# Tuning an antibody Fv against a molybdopterin synthase sulfur carrier subunit

The target is the molybdopterin synthase sulfur carrier subunit from Gammaproteobacteria. Residues are numbered sequentially along each chain shown.

Target sequence: MTVAAVQVNVLFFASIREAVGVDRIQVAIKGEHNDIAAVIDKLCQQNPCWAVVIKSRKVLAALNQEMAHFDSTVSDGDEIALFPPVTGG

Starting design: VH: EVQLLESGGGLVQPGGSLRLSCAASGFISDGADFSWVRQAPGKGLEWVSAIDGNDGTTYYADSVKGRFTISRDNSKNTLYLQMNSLRAEDTAVYYCAKILVGGMVFMFWGQGTLVTVSS VL: DIVMTQSPDSLAVSLGERATINCKSSQSLLEDEDDPDDLAWYQQKPGQPPKLLIYWASYQSSGVPDRFSGSGSGTDFTLTISSLQAEDVAVYYCQQDYQLPPTFGQGTKVEIK

Here is the predicted structure of the unmutated complex.
Amino acid sequence: MTVAAVQVNVLFFASIREAVGVDRIQVAIKGEHNDIAAVIDKLCQQNPCWAVVIKSRKVLAALNQEMAHFDSTVSDGDEIALFPPVTGG
Amino acid sequence: EVQLLESGGGLVQPGGSLRLSCAASGFISDGADFSWVRQAPGKGLEWVSAIDGNDGTTYYADSVKGRFTISRDNSKNTLYLQMNSLRAEDTAVYYCAKILVGGMVFMFWGQGTLVTVSS
Amino acid sequence: DIVMTQSPDSLAVSLGERATINCKSSQSLLEDEDDPDDLAWYQQKPGQPPKLLIYWASYQSSGVPDRFSGSGSGTDFTLTISSLQAEDVAVYYCQQDYQLPPTFGQGTKVEIK
Repeated sequence: MTVAAVQVNVLFFASIREAVGVDRIQVAIKGEHNDIAAVIDKLCQQNPCWAVVIKSRKVLAALNQEMAHFDSTVSDGDEIALFPPVTGG
Repeated sequence: EVQLLESGGGLVQPGGSLRLSCAASGFISDGADFSWVRQAPGKGLEWVSAIDGNDGTTYYADSVKGRFTISRDNSKNTLYLQMNSLRAEDTAVYYCAKILVGGMVFMFWGQGTLVTVSS
Repeated sequence: DIVMTQSPDSLAVSLGERATINCKSSQSLLEDEDDPDDLAWYQQKPGQPPKLLIYWASYQSSGVPDRFSGSGSGTDFTLTISSLQAEDVAVYYCQQDYQLPPTFGQGTKVEIK
């Protein structure tokens, strides 16, 4: 085992939370490249029913309460919020 | 950083077969979705195939249905494209790409591998 | 299939000037009022793979300079480079992901005037 695991908290908001049915989950991830995309992939792998929900929607991410990109690096203890985009006029 | 590297391209006669590989370095989850996209020399981009990492569902462009098969081997972190019954119009650079958002947005692309089909 | 048509096919712009690329879809890419349109833009420099610039019509991908912006809705979309730099010489493609198969525009070549 050459790479330490990273534990992140994923919080679900708005229509994402309603569809998933829970507020949050903790995700453990290993590897050399730990970004938000990898966390979402792992989350979907571990929760196939949620994969359908998450992949059928446009989803934005925030990292520690700041808007982030899917290739933003995550660290142990980080908090990722998943929520739908707003197009409202 | 996720890096994708395609291989297996080359020169082949019409009716022949090739298998392309796309090796991922860095982190790749078993749940990740991937696609093949091709570009004929001097031409634009054409989607070829995709695979859903969660349930293994495969999708194909009409131009390749029945001839091409996308697959993956999670133990080797490798995506494949088996191309059979090749035609001259299949000549292109073939890219593998990781799909990072819902639908077909291609976030990470490999460097491409050239397939030439000629007699 | 949804046909994506770009204009112009090629464009020459002086350094520091605005470049505007248009993309028109054969049908609306609007999911519904609360969702962004299913339109992406890619940059492809000579000898390189495409790079994602914009997704959902107006959201910038990571590492994309602020001078790149996307706009438009429905069937008419625009990629704007507010102040062209030398490294922006490339071919630009729009792409719909509204339905399978995802389809690309024919490309717009941007050059320095």

The structures and every statement about binding are computed, each judgment resting on how a modelled interface is rated, and nothing here has been measured.

## VH Asp33Ser/Asn54Gly

The first variant joins two VH substitutions, Asp33Ser in CDR-H1 and Asn54Gly in CDR-H2, and is expected to hurt binding badly. In the starting design, VH Asp33 forms a salt bridge with target Lys55. VH Asn54 hydrogen-bonds to that same lysine and to the backbone of target Cys44, and it rests against target Ala51. The model cannot place the new residues dependably. Losing a negative charge opposite a lysine is a plausible cause, but the pair doesn't separate the two changes. The starting design remains the current lead.

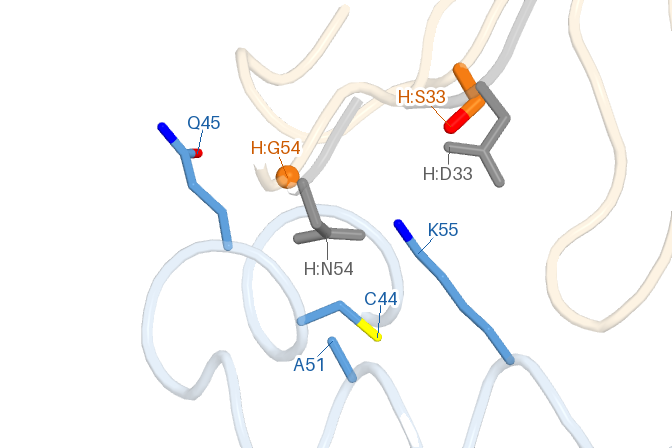
VH Asp33Ser/Asn54Gly near target Cys44, Gln45, Ala51 and Lys55, with the old side chains in gray, the new ones in orange and the target's residues in blue. Here and below, any dashes link polar atoms that lie close in one sampled model; the text counts only contacts that most of the models share.

## VH Gly102Ser

This variant makes one substitution in CDR-H3, Gly102Ser, and is expected to leave binding about where it was. VH Gly102 sits at the edge of target Lys55 and Arg57 with little contact to either. Serine settles against Lys55, but a small side chain may add too little contact to matter alone. The current lead is unchanged.

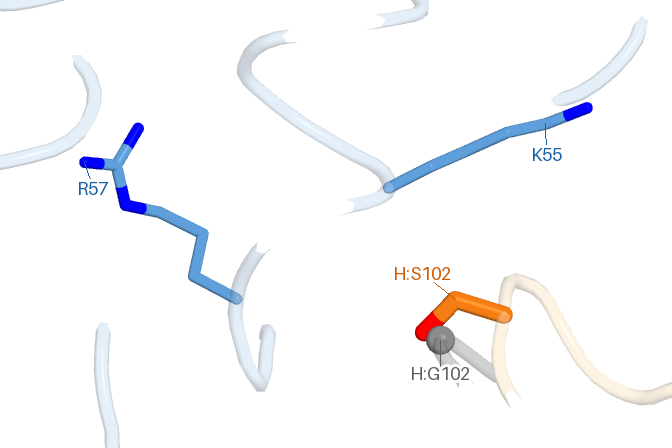
VH Gly102Ser beside target Lys55 and Arg57.

## VH Gly53Thr/Asn54Tyr

Here two neighbors in CDR-H2 change together, Gly53Thr and Asn54Tyr, and the variant is expected to hurt. VH Gly53 makes only slight contact with target Lys55, while VH Asn54 supplies the hydrogen bonds to Lys55 and the Cys44 backbone. Neither replacement has a reliable modelled position. Both are bulkier than what they replace, so crowding is a reasonable suspicion, though not one that can be pinned on either residue. The variant is set aside.

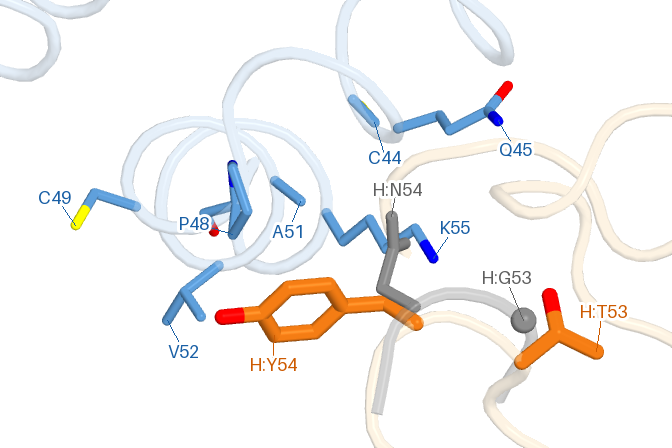
VH Gly53Thr/Asn54Tyr with target residues including Cys44, Gln45, Ala51 and Lys55.

## VH Gly26Ala/Asn54Arg

The next variant pairs Gly26Ala, in CDR-H1, with Asn54Arg, in CDR-H2. It too is expected to hurt. VH Gly26 has no lasting contact with the target, whereas VH Asn54 still holds its place by target Cys44, Ala51 and Lys55. The altered residues cannot be positioned with confidence. Arginine would bring a positive charge toward the positively charged Lys55, which may be unfavorable, but the alanine change travels with it. The current lead stays.

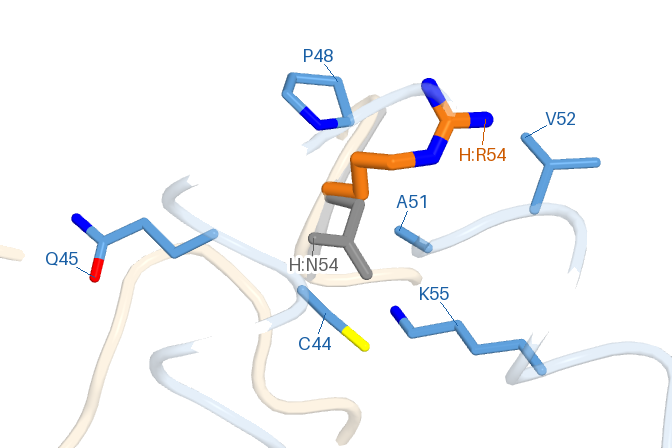
VH Asn54Arg with target residues including Cys44, Gln45, Ala51 and Lys55.

## VL Tyr55Trp/Ser61Glu

Attention moves to the light chain, where Tyr55Trp in the framework and Ser61Glu in CDR-L2 are combined. The prediction is a large loss. Before the change, VL Tyr55 only grazes target Phe70, and VL Ser61 only grazes target His69. With so little contact to lose and no trustworthy placement for the new side chains, the contacts don't explain the size of the drop. Neither substitution is kept.

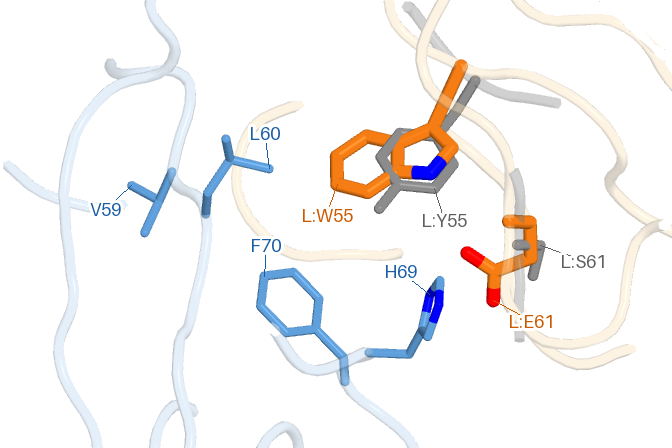
VL Tyr55Trp/Ser61Glu near target Val59, Leu60, His69 and Phe70.

## VH Asn54Pro

Changed alone, VH Asn54Pro is expected to make little difference. That is surprising on paper: proline keeps the packing against target Ala51 but gives up the hydrogen bonds to Lys55 and the Cys44 backbone. Around it, VH Asp52 loses its salt bridge with Lys55, while VH Asp33 now packs against that lysine. These contacts don't show what offsets the losses. They do suggest that the hydrogen bonds of Asn54 are not indispensable. The current lead keeps asparagine.

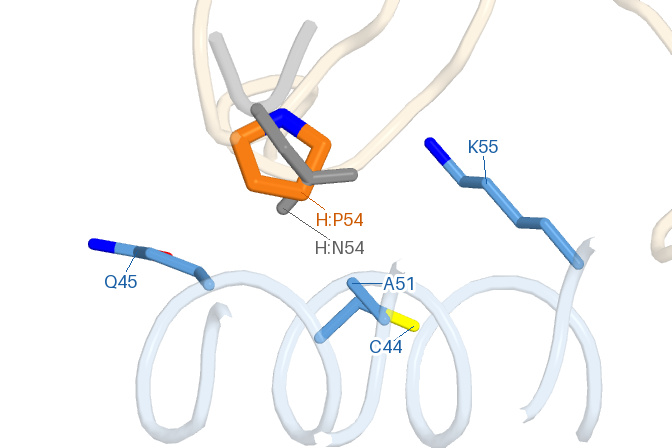
VH Asn54Pro near target Cys44, Gln45, Ala51 and Lys55.

## VH Lys98Glu/Gly102Asn

Two CDR-H3 positions change in this variant, Lys98Glu and Gly102Asn, and binding is expected to suffer heavily. VH Lys98 forms a salt bridge with target Asp41; VH Gly102 lies lightly against target Lys55 and Arg57. No dependable pose emerges for either new residue. Glutamate would set a negative charge against the negative Asp41, a likely source of repulsion, although the asparagine may share the blame. Both substitutions are dropped.

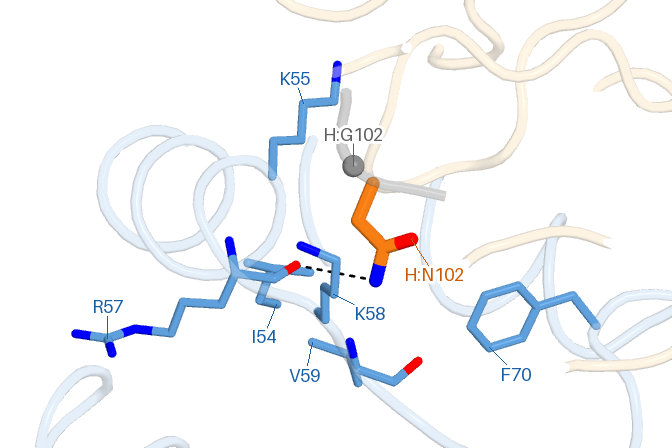
VH Gly102Asn with target residues including Ile54, Lys55, Arg57 and Phe70.

## VL Asp38Asn

In CDR-L1, the single substitution Asp38Asn is expected to be close to neutral. VL Asp38 makes a salt bridge with target Lys58, and asparagine replaces it with a hydrogen bond to the same lysine. A polar partner may therefore be enough here, even without the charge. The current lead retains aspartate.

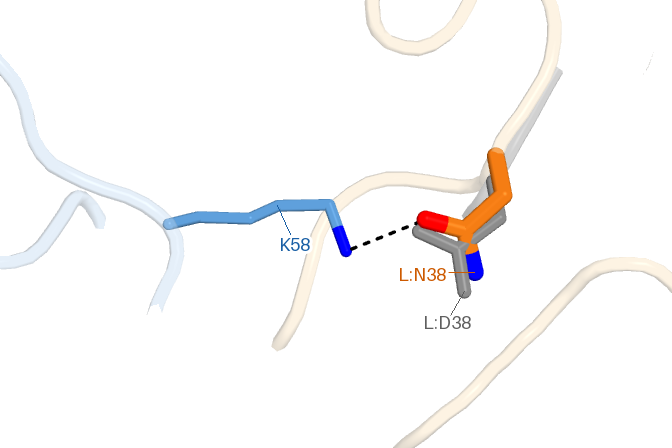
VL Asp38Asn beside target Lys58.

## VH Ser29Asn/Gly102Ser

This variant brings Ser29Asn, in CDR-H1, together with Gly102Ser, in CDR-H3, and is expected to help. VH Ser29 hydrogen-bonds to the backbone of target Asp41 and packs against that residue; asparagine keeps only the packing. VH Ser102 again lies against target Lys55, and nearby VH Phe27 gains contact with target Asn34 and Asp35. Since Gly102Ser alone changes little, the gain may come from Asn29 or from the combination; Asn29 is not tested by itself. Both substitutions carry forward into the new current lead.

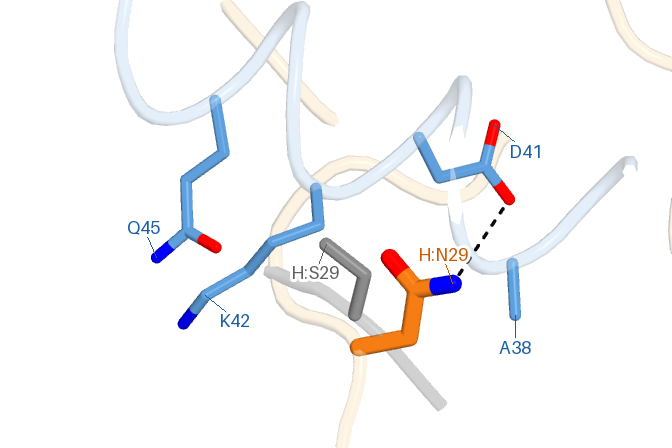
VH Ser29Asn near target Ala38, Asp41, Lys42 and Gln45.

## VH Asn29Leu/VL Asp38Glu

From that lead, the next variant changes one residue in each chain: VH Asn29Leu and VL Asp38Glu. A severe loss is predicted. VH Asn29 packs on target Asp41, and VL Asp38 pairs with target Lys58. The new side chains lack a reliable placement. Leucine offers no polar group to the charged Asp41, which could hurt, while glutamate keeps the charge but is longer. The pair leaves their shares unresolved, and neither is retained.

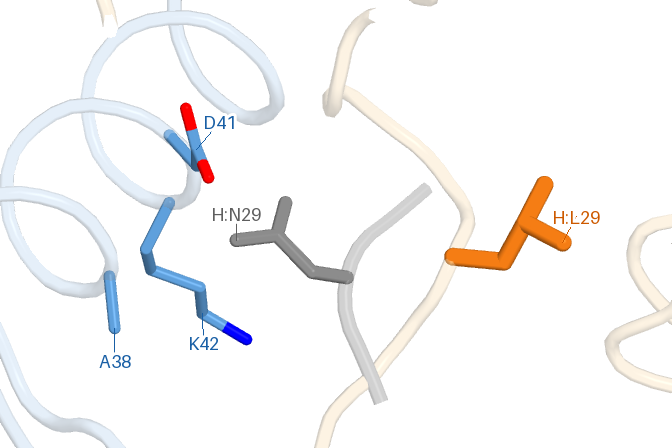
VH Asn29Leu near target Ala38, Asp41 and Lys42.

## VH Ala32Tyr

A single CDR-H1 substitution, Ala32Tyr, is expected to hurt, even though it adds contact. VH Ala32 makes only marginal contact with target Asp41, whereas tyrosine packs on both Ala38 and Asp41. Meanwhile VH Phe27 loses its packing against target His33, Asn34 and Asp35, and the backbone of VH Glu1 gains a hydrogen bond to His33. The bulk of tyrosine may cost more in the surrounding loop than it earns directly. Alanine stays in the current lead.

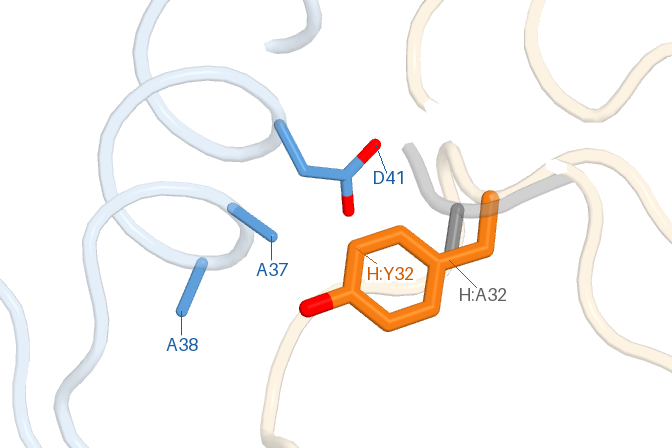
VH Ala32Tyr near target Ala37, Ala38 and Asp41.

## VH Ser102Asn/VL Asp38Val

Both chains change again, with VH Ser102Asn and VL Asp38Val, and this variant is expected to hurt greatly. VH Ser102 packs on target Lys55, and VL Asp38 holds its salt bridge with target Lys58. Neither replacement is placed convincingly. Valine cannot offer Lys58 a charge or a hydrogen bond, which is a sensible explanation in part, but the effect of Asn102 remains tangled with it. The current lead is unaltered.

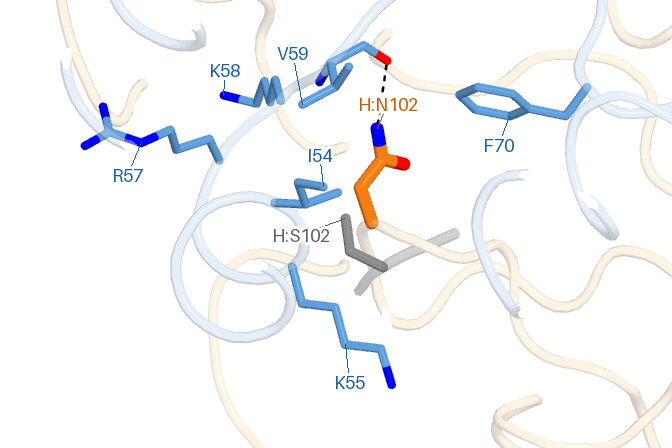
VH Ser102Asn with target residues including Ile54, Lys55, Arg57 and Phe70.

## VH Asp30Lys/VL Tyr59Trp

This variant combines VH Asp30Lys, in CDR-H1, with VL Tyr59Trp, in CDR-L2. Binding is expected to drop sharply. VH Asp30 hydrogen-bonds to target Gln45 and packs on it; lysine keeps just the packing. VL Trp59 still covers target Leu60, as Tyr59 does. VH Phe27 also loses its contacts with target His33, Asn34 and Asp35. The missing polar contacts may contribute, but the two substitutions cannot be judged separately. Both are discarded.

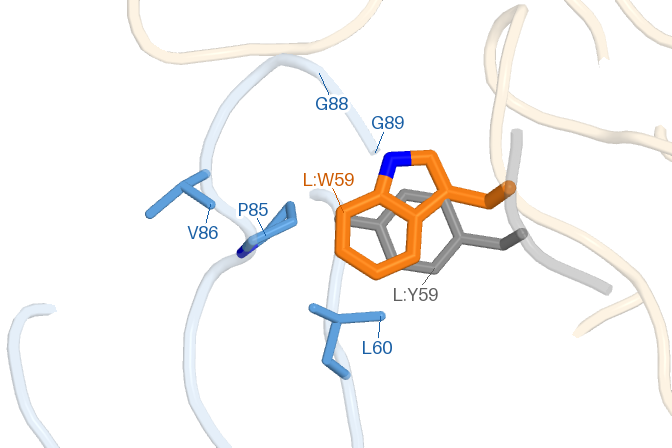
VL Tyr59Trp with target residues including Leu60, Pro85 and Val86.

## VH Val101Phe/VL Asp35Glu

With VH Val101Phe in CDR-H3 and VL Asp35Glu in CDR-L1, the variant is expected to help. VH Val101 packs on target Ala37, Ile40 and Phe70. Phenylalanine gives up Ala37 but reaches Ile54 and Val59 while keeping Ile40 and Phe70. VL residue 35 stays on the fringe of target Lys58 and Thr87, with slight contact to Arg57 added. A larger aromatic group covering more greasy surface is the likelier reason, though the pair doesn't prove it. Both substitutions join the current lead.

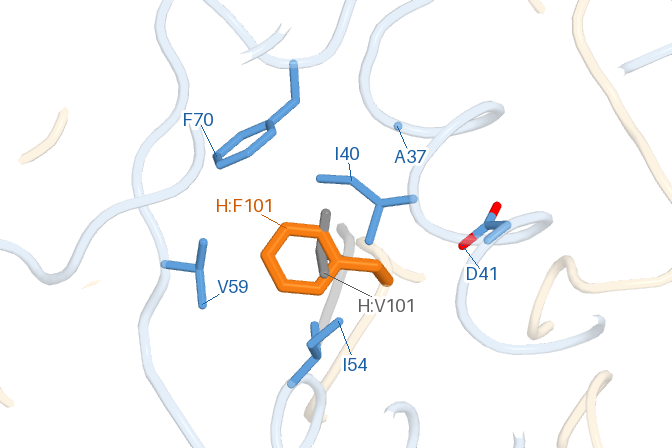
VH Val101Phe with target residues including Ile40, Ile54, Val59 and Phe70.

## VH Asn54Ser

Position 54 changes alone once more, this time as Asn54Ser, and the substitution is expected to help. In the current lead, VH Asn54 hydrogen-bonds to target Lys55 and the backbone of target Cys44, and packs on Cys44. Serine keeps the packing and the bond to Lys55 but not the one to the backbone. Fewer contacts don't explain a gain; a smaller polar side chain may simply fit better. Ser54 enters the current lead.

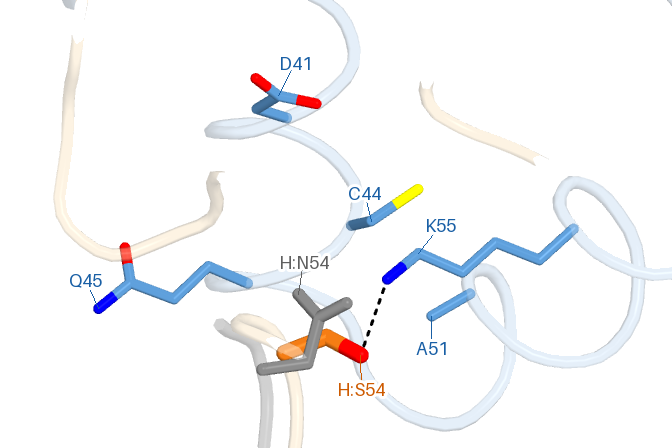
VH Asn54Ser with target residues including Cys44, Gln45, Ala51 and Lys55.

## VL Gln60Pro

The CDR-L2 substitution Gln60Pro is expected to have almost no effect. Glutamine and proline alike make only faint contact with target His69, which fits a position of little influence. Elsewhere, the side chain of VH Ser102 gains a hydrogen bond to the backbone of target Arg57, without a clear predicted benefit. Glutamine is kept.

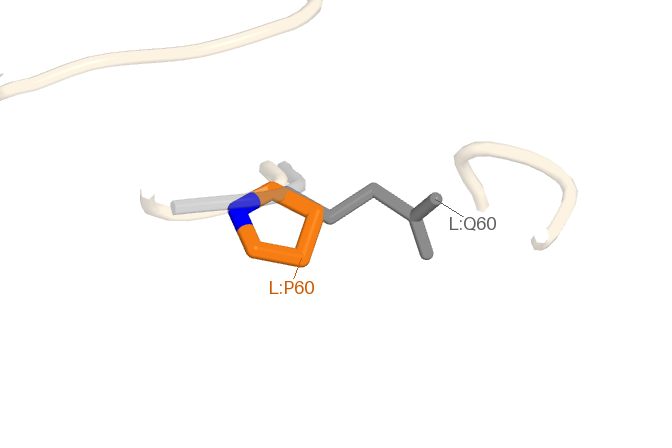
VL Gln60Pro, with no target residue close enough to be drawn.

## The overall best design

The best design is the lead carrying VH Ser29Asn, Gly102Ser, Val101Phe and Asn54Ser with VL Asp35Glu. It is predicted to bind much better than the starting design.

Final design: VH: EVQLLESGGGLVQPGGSLRLSCAASGFINDGADFSWVRQAPGKGLEWVSAIDGSDGTTYYADSVKGRFTISRDNSKNTLYLQMNSLRAEDTAVYYCAKILFSGMVFMFWGQGTLVTVSS VL: DIVMTQSPDSLAVSLGERATINCKSSQSLLEDEDEPDDLAWYQQKPGQPPKLLIYWASYQSSGVPDRFSGSGSGTDFTLTISSLQAEDVAVYYCQQDYQLPPTFGQGTKVEIK

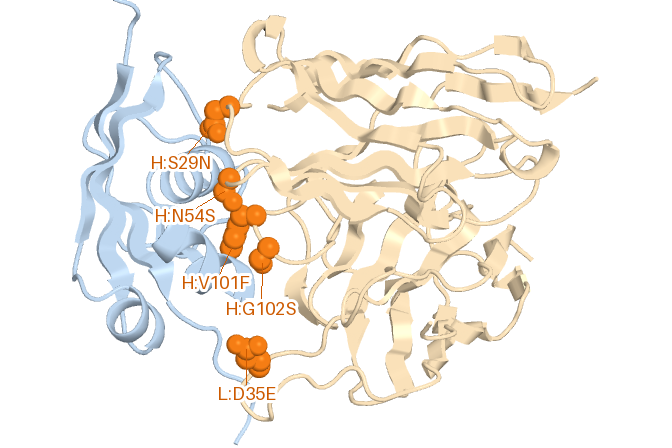
The whole final complex, with the target in pale blue, the binder in pale orange and the side chains that differ from the start as orange spheres.

## What this target wants from a binder

The predictions favor a greasy center ringed by matched charges. At the center, VH position 101 favors a large aromatic: Phe101 packs on target Ile40, Ile54, Val59 and Phe70, though its gain arrives together with VL Glu35. VL Trp56 and Tyr59 extend this surface over target Leu60.

Around it, acidic VH Asp33 and Asp52 face target Lys55, and basic VH Lys98 faces target Asp41. Removing or reversing such charges is best avoided, a cautious lesson because the changes at 33 and 98 come only in losing pairs and Asp52 is never changed. On the light chain, position 38 favors a polar partner for target Lys58; aspartate and asparagine are predicted to serve about equally, while glutamate and valine appear only in losing pairs.

VH position 54 favors a small side chain, with serine best, proline neutral, and tyrosine, arginine and glycine seen only in poor combinations. Position 29 favors asparagine over leucine, again with partners involved. Position 102 tolerates serine, but asparagine there is doubtful. Bulk at VH position 32 is predicted to hurt on its own, a reminder that a new contact can cost more than it brings.